Mutating a minibinder against a SigE family sigma factor

The starting design is a 66-residue minibinder that lays two helices against a SigE family RNA polymerase sigma factor from Micromonospora. All structures and outcomes here are computed predictions, and none comes from a binding experiment.

Target sequence: MADEDFVEFAQAAAGRLRDAAFLMCRDWHLAQDLTQTTLAKVYANWRRVRRADDPHAYARKILLRCMIDQQRRRSSRELAMSAPPDRGEEHPAELRMTLLDAVATLPLRERAIIVLRYWDDLSVEATAEVVGVSTAVVKSQSMRSLSRLRELLGESRSELFAEERH

Starting design: MRRRPSARARRRAIRRLAREEFELEVARAMQALRDSGDDSDESRRRLRRYLRRKRRFIERLLEAII

On the binder's first helix, Glu21, Glu25 and Arg28 make polar contacts along the target stretch from Leu95 to Asp101. On the second, Tyr50, Phe57, Leu61 and Ile65 lie across a largely hydrophobic target surface that includes Phe22, Leu99, Leu100, Tyr118 and Leu149. Each mutant is made from, and compared with, the best binder so far, called the reference.

1. What does F57M+L62I do to the starting design? On the second helix, Phe57 sits among target Leu23, Leu100, Ile114, Tyr118 and Trp119, while Leu62 rests on target Leu99. Result: Computed binding goes up, and this mutant becomes the reference. Met57 keeps most of those neighbours, trading target Ile114 for Val115, and Ile62 stays on target Leu99. Flexible methionine may suit the hydrophobic pocket better than a rigid ring, though either mutation could be responsible.

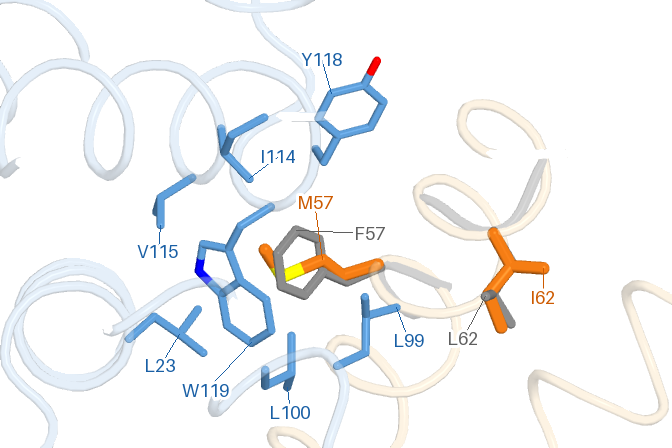
F57M+L62I, with old side chains in gray, new ones in orange, and target residues including Leu23, Leu99 and Trp119 in blue. Each close-up shows one of several predicted models, with close polar atoms joined by dashes; the text counts only contacts that most of the models share.

2. How does E20V+I58V fare? Binder Glu20 has no lasting partner in the reference, and Ile58 lies against target Leu100. Result: The modelled interaction gets much weaker. Val20 grazes target Arg96, and Val58 touches target Leu99 and Leu100. Binder Arg56 loses its salt bridge to target Asp121, but the local contacts do not explain so large a drop.

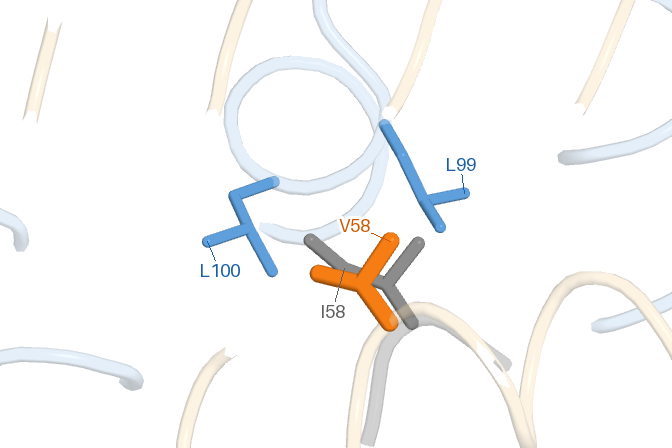
I58V beside target Leu99 and Leu100.

3. What follows from E21F+R53M? Binder Glu21 pairs with target Arg96 and hydrogen-bonds to the Leu99 backbone. Binder Arg53 pairs with target Asp120, bonds to the Trp119 backbone and lies near Arg16. Result: Computed binding goes down sharply. Phe21 meets target Leu99, Leu153 and Arg157, and Met53 meets target Asp19, Phe22, Leu23 and Trp119. The new packing apparently cannot replace the lost salt bridges and hydrogen bonds.

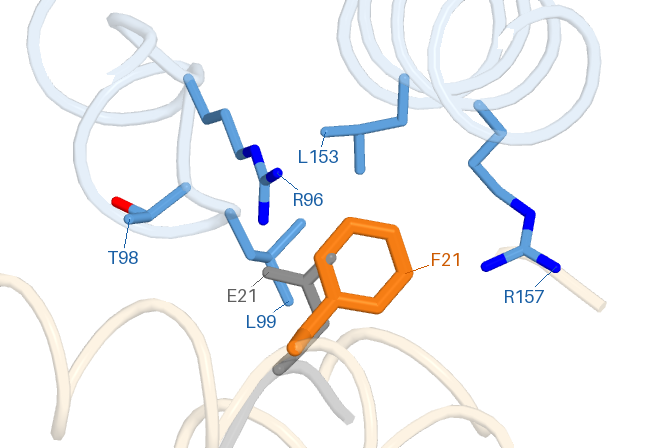
E21F with target Arg96, Leu99, Leu153 and Arg157.

4. What happens with E25Y? Glu25, on the first helix, forms a salt bridge with target Arg26, hydrogen-bonds to Thr98 and touches Leu100. Result: The modelled interaction becomes far weaker. The binder can no longer be placed reliably, so its new contacts are unknown. A bulky, neutral ring is plausibly a poor substitute for a carboxylate held between polar partners.

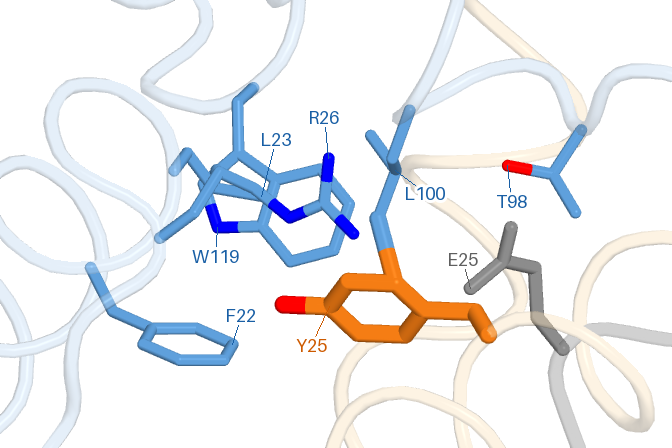
E25Y with target Arg26, Thr98 and Leu100.

5. What is the effect of E21A? It trims the binder glutamate that engages target Arg96 and Leu99 to a methyl group. Result: Computed binding falls a long way. Ala21 only brushes target Thr98 and Leu99, with neither the salt bridge nor the backbone hydrogen bond. As a single mutation, this points directly to the value of the glutamate, probably for its reach and polar bonding.

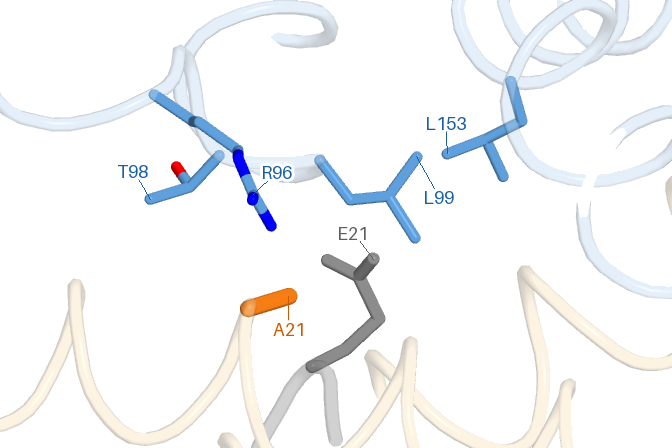
E21A with target Arg96, Thr98 and Leu99.

6. How does R56L+I58M compare? On the second helix, Arg56 pairs with target Asp121 and Ile58 contacts target Leu100. Result: This pair makes the modelled interaction much weaker. Leu56 finds no stable partner, while Met58 still reaches target Leu100. The missing salt bridge is a likely cost, but both replacements of Ile58 have now accompanied large losses, so its shape may matter too.

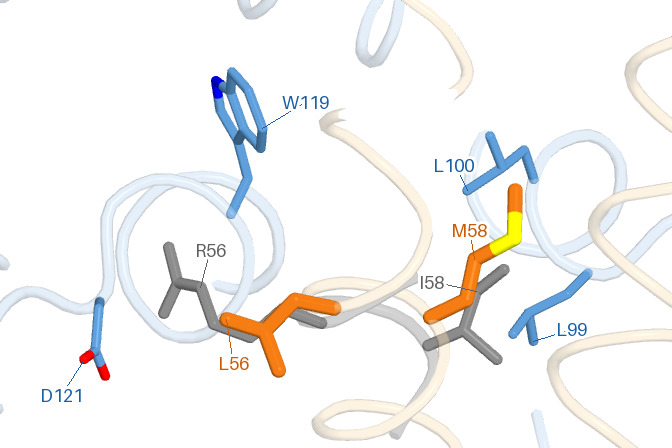
R56L+I58M with target Leu99, Leu100, Trp119 and Asp121.

7. Which way does K54N+I62F move the prediction? Binder Lys54 touches target Leu100 near the similarly charged Arg26, and Ile62 sits on target Leu99. Result: Computed binding goes down. Asn54 makes only glancing contacts, while Phe62 spreads over target Leu99, Leu153 and Phe161. Binder Glu25, Arg53 and Arg60 each lose a hydrogen bond, perhaps because the larger ring changes how the helices settle.

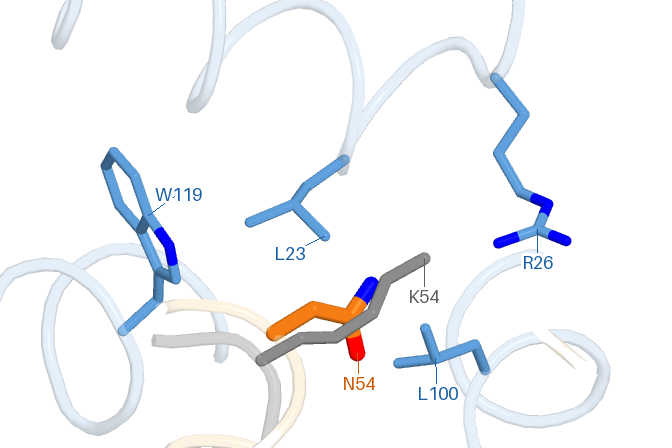
K54N with target Leu23, Arg26, Leu100 and Trp119.

8. What comes of R56H+M57V? Binder Arg56 bridges to target Asp121, and Met57 occupies the pocket of target Leu23, Leu100, Val115, Tyr118 and Trp119. Result: The modelled interaction weakens. The binder shifts, His56 scarcely reaches target Asp121, and Val57 retains only target Tyr118 and Trp119. Both new side chains may be too short for their sites.

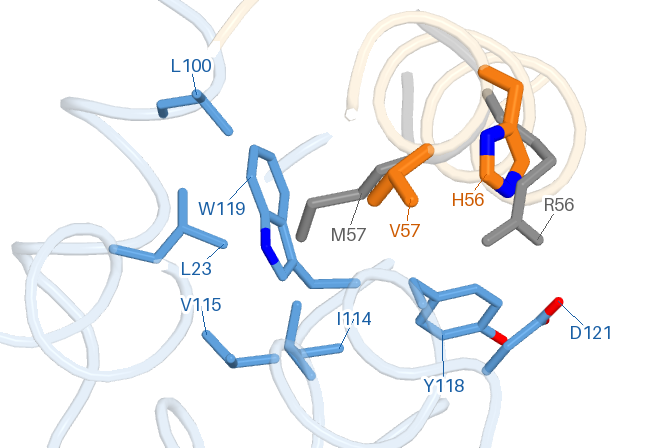
R56H+M57V with target Leu23, Leu100, Tyr118, Trp119 and Asp121.

9. What does L17K+I65R do? Binder Leu17 leans on target Arg157. Ile65, ending the second helix, lies against target Leu149 and Arg150, and its backbone hydrogen-bonds to the latter. Result: Computed binding drops steeply. No dependable arrangement of the complex emerges. A reasonable inference is that replacing hydrophobic groups with positive charges beside target arginines both costs packing and adds repulsion.

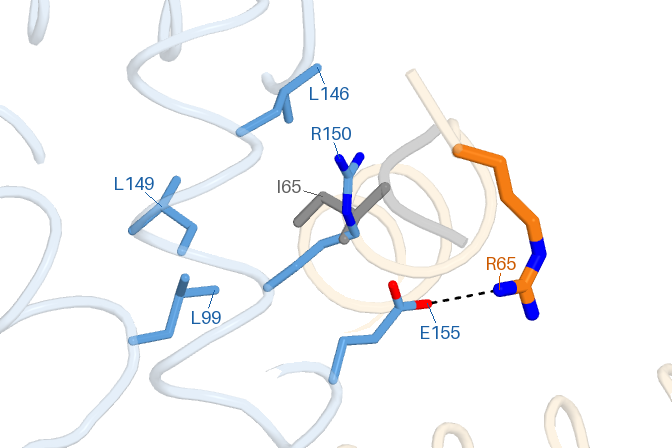
I65R with target Leu146, Leu149 and Arg150.

10. How does the complex respond to R28L+I65L? Binder Arg28 pairs with target Asp101 close to Arg26, while Ile65 contacts target Leu149 and Arg150. Result: The modelled interaction is much weaker. Leu28 just skims target Thr98 and Asp101, whereas Leu65 keeps the old contacts and adds target Leu146. Suspicion falls on the lost salt bridge, although the two mutations are not tested apart.

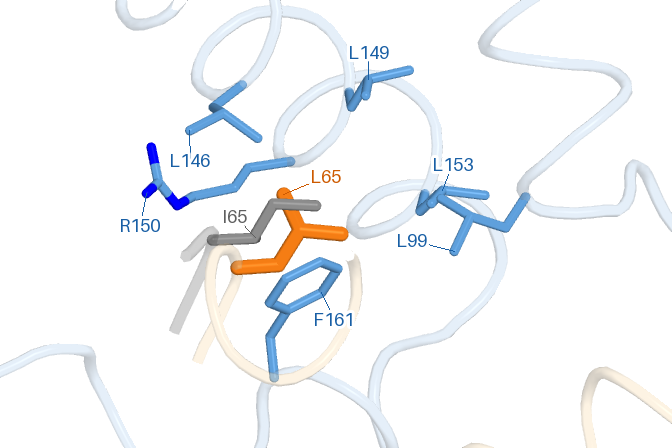
I65L with target Leu146, Leu149 and Arg150.

11. What about E25D+R28L? Binder Glu25 engages target Arg26, Thr98 and Leu100, and Arg28, one helical turn away, pairs with target Asp101. Result: There is a large fall in computed binding. Neither new residue holds a consistent contact, and binder Glu21 loses its bridge to target Arg96. Aspartate preserves the charge but may lack the reach, and R28L could share the blame.

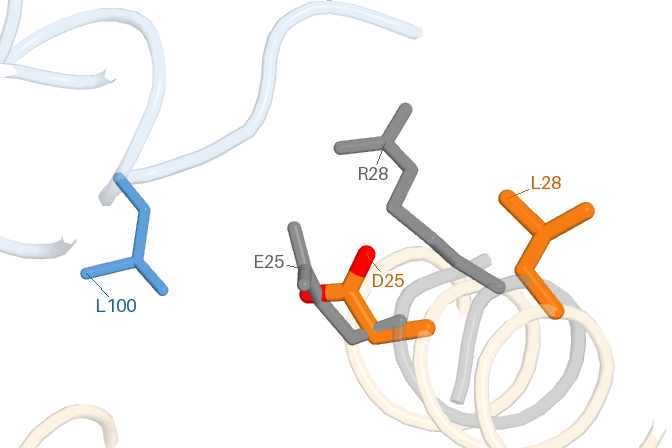
E25D+R28L with target Leu100, the old binder superimposed on the new pose.

12. Where does Y50K+R53Y lead? Binder Tyr50 rests on target Asp19 and Trp119, and Arg53 engages target Trp119 and Asp120 near Arg16. Result: The modelled interaction gets weaker. Lys50 makes faint contact with target Trp28, as Tyr53 does with target Arg18, Asp19 and Trp28. Moving the aromatic ring one turn along the helix seems not to reproduce its packing.

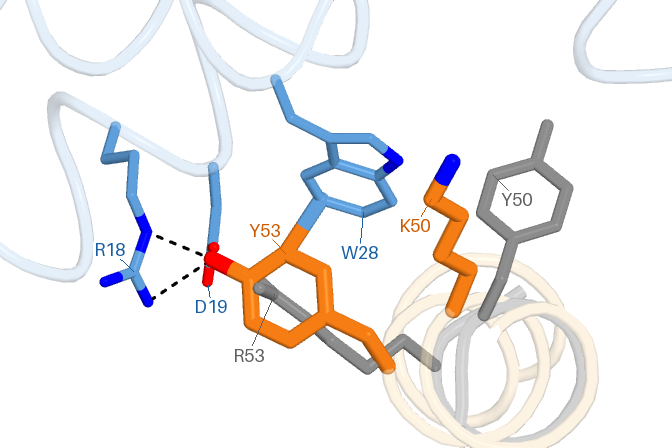
Y50K+R53Y with target Arg18, Asp19 and Trp28, the old binder superimposed on the new pose.

13. What happens with L24R+R53D? Binder Leu24 lies on target Arg96 and Thr98. Binder Arg53 contacts target Trp119, with both the negative Asp120 and the positive Arg16 nearby. Result: The modelled interaction gets stronger, and both mutations pass into the reference. Arg24 hydrogen-bonds to the backbone of target Arg96 and Met97. Asp53 forms a salt bridge with target Arg16 and a hydrogen bond with Trp119. Turning repulsion into attraction probably helps, though Arg24 may also contribute.

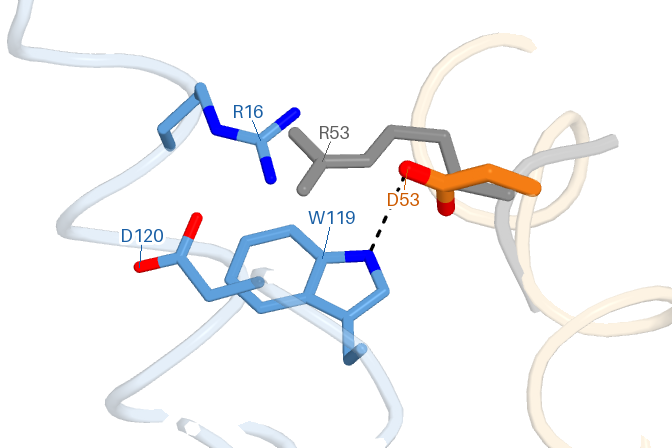
R53D with target Arg16, Trp119 and Asp120.

14. How does E25Q+R46Q fare? Binder Glu25 still bonds to target Arg26 and Thr98, and Arg46 touches target Arg18 despite their shared charge. Result: Computed binding goes far down. In a shifted pose, Gln25 keeps the hydrogen bond to target Thr98 but lacks the salt bridge, and Gln46 hardly meets target Arg18. Together with the tyrosine and aspartate mutants, this suggests that position 25 needs both the charge and the length of glutamate.

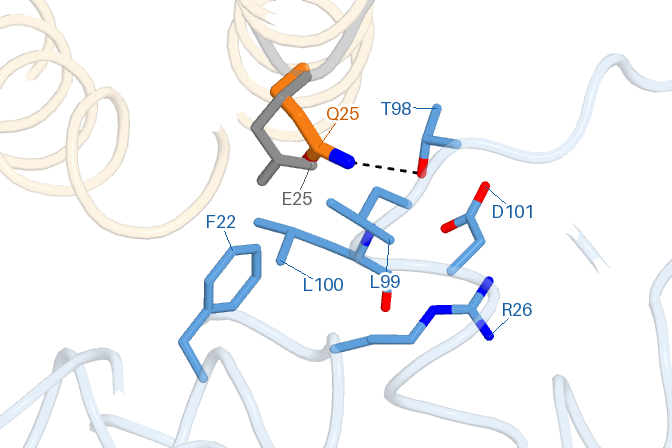
E25Q with target Arg26, Thr98 and Leu100.

15. What is the effect of L33E+K54R? Binder Leu33 touches target Trp28, and Lys54 now pairs with target Asp19 while lying against Leu23 and Trp119. Result: The modelled interaction weakens greatly. Glu33 has no regular partner, while Arg54 keeps the salt bridge and adds target Leu100. Losing a hydrophobic contact at 33 is one plausible cause, and extra bulk at 54 is another.

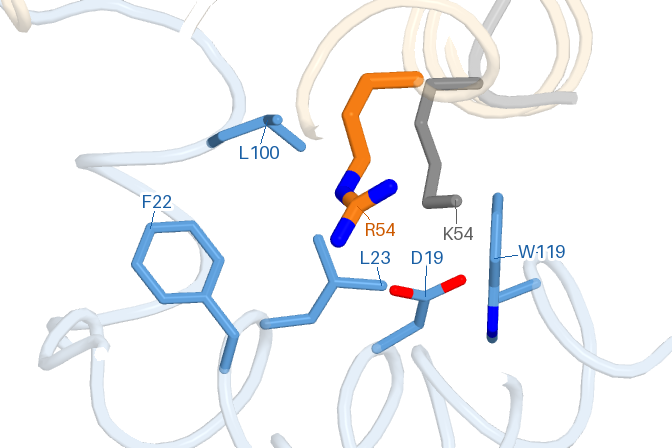
K54R with target Asp19, Leu23, Leu100 and Trp119.

16. What does K54A do on its own? It removes the binder side chain that pairs with target Asp19 and contacts Leu23 and Trp119. Result: Computed binding goes up, making this the reference. Ala54 only grazes target Leu100 and Trp119, and binder Tyr50 regains contact with that tryptophan, though Asp53 loses its hydrogen bond to it. Small, helix-favoring alanine may let its neighbours settle without bringing a polar group into a hydrophobic patch, as lysine, asparagine and arginine all would.

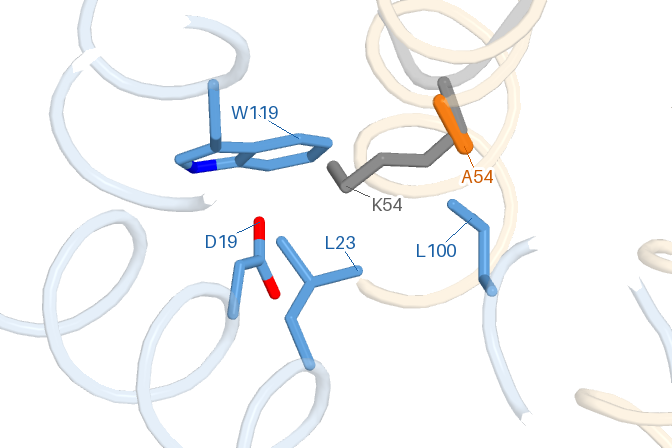
K54A with target Asp19, Leu23, Leu100 and Trp119.

17. How does A27M compare? Ala27, on the binder's first helix, makes no persistent contact with the target. Result: Computed binding is essentially unchanged, and the reference keeps alanine. Met27 finds no lasting partner either, so this position probably lies outside the working interface.

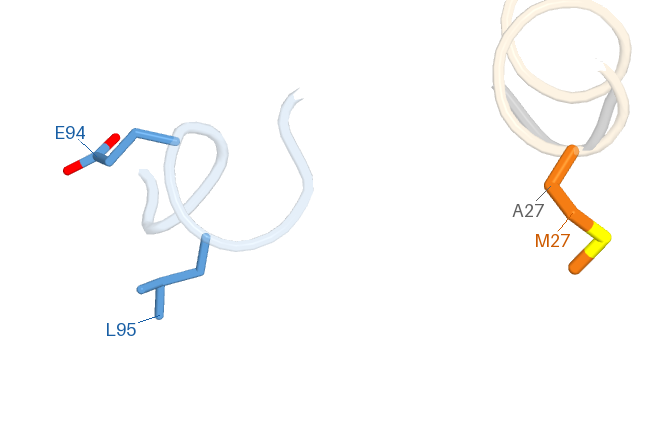
A27M with target Glu94 and Leu95.

18. What follows from R28E+R46L? Binder Arg28 pairs with target Asp101 and touches Thr98, while Arg46 lies against target Arg18. Result: Computed binding goes down. Glu28 puts a negative charge beside target Asp101, and Leu46 still touches target Arg18. The charge reversal is the likelier cause, consistent with the losses in both mutants containing R28L.

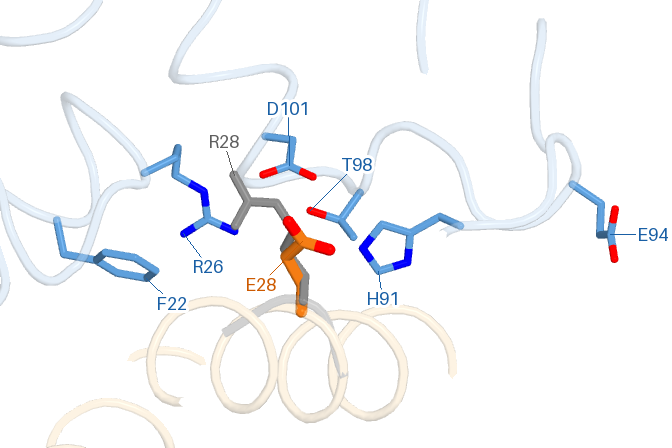
R28E with target Arg26, Thr98 and Asp101.

The best design is mutant 16, which carries L24R+R53D+K54A+F57M+L62I. Its modelled interaction is much stronger than that of the starting design, and its interface is predicted with confidence.

Final design: MRRRPSARARRRAIRRLAREEFEREVARAMQALRDSGDDSDESRRRLRRYLRDARRMIERLIEAII

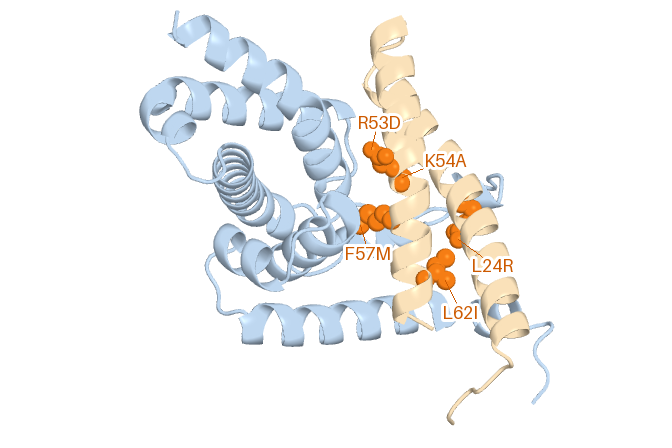
The final complex, with the target in pale blue, the binder in pale orange and side chains that differ from the start as orange spheres.

On the binder's first helix, the predictions favor precisely matched polar side chains. Glu21 bonds to the backbone of target Leu99, Glu25 engages target Arg26 and Thr98, and Arg28 pairs with target Asp101. Single mutations support both glutamates, whereas the case for Arg28 rests on paired ones.

On the second helix, they favor a hydrophobic face: aromatic Tyr50 against target Phe22, Trp28 and Trp119, a small Ala54, and a long, flexible Met57 reaching target Leu23 and Leu100. Aliphatic Ile58, Leu61, Ile62 and Ile65 continue that face over target Leu100, Leu99, Tyr118 and Leu149. Complementary charges border it, with Asp53 facing target Arg16 and Arg60 facing target Asp121. Of the retained mutations, only K54A is shown to raise computed binding by itself.

The predictions argue against shortening or neutralizing the two glutamates, trading salt bridges for hydrophobic bulk, and putting charges at the binder's packing positions 17, 33, 50 and 65, although much of this evidence comes from paired mutations. More contact is not always favored: Phe21 and Phe62 touch more of the target in mutants predicted to bind more weakly, while Ala54 touches less in one predicted to bind more strongly.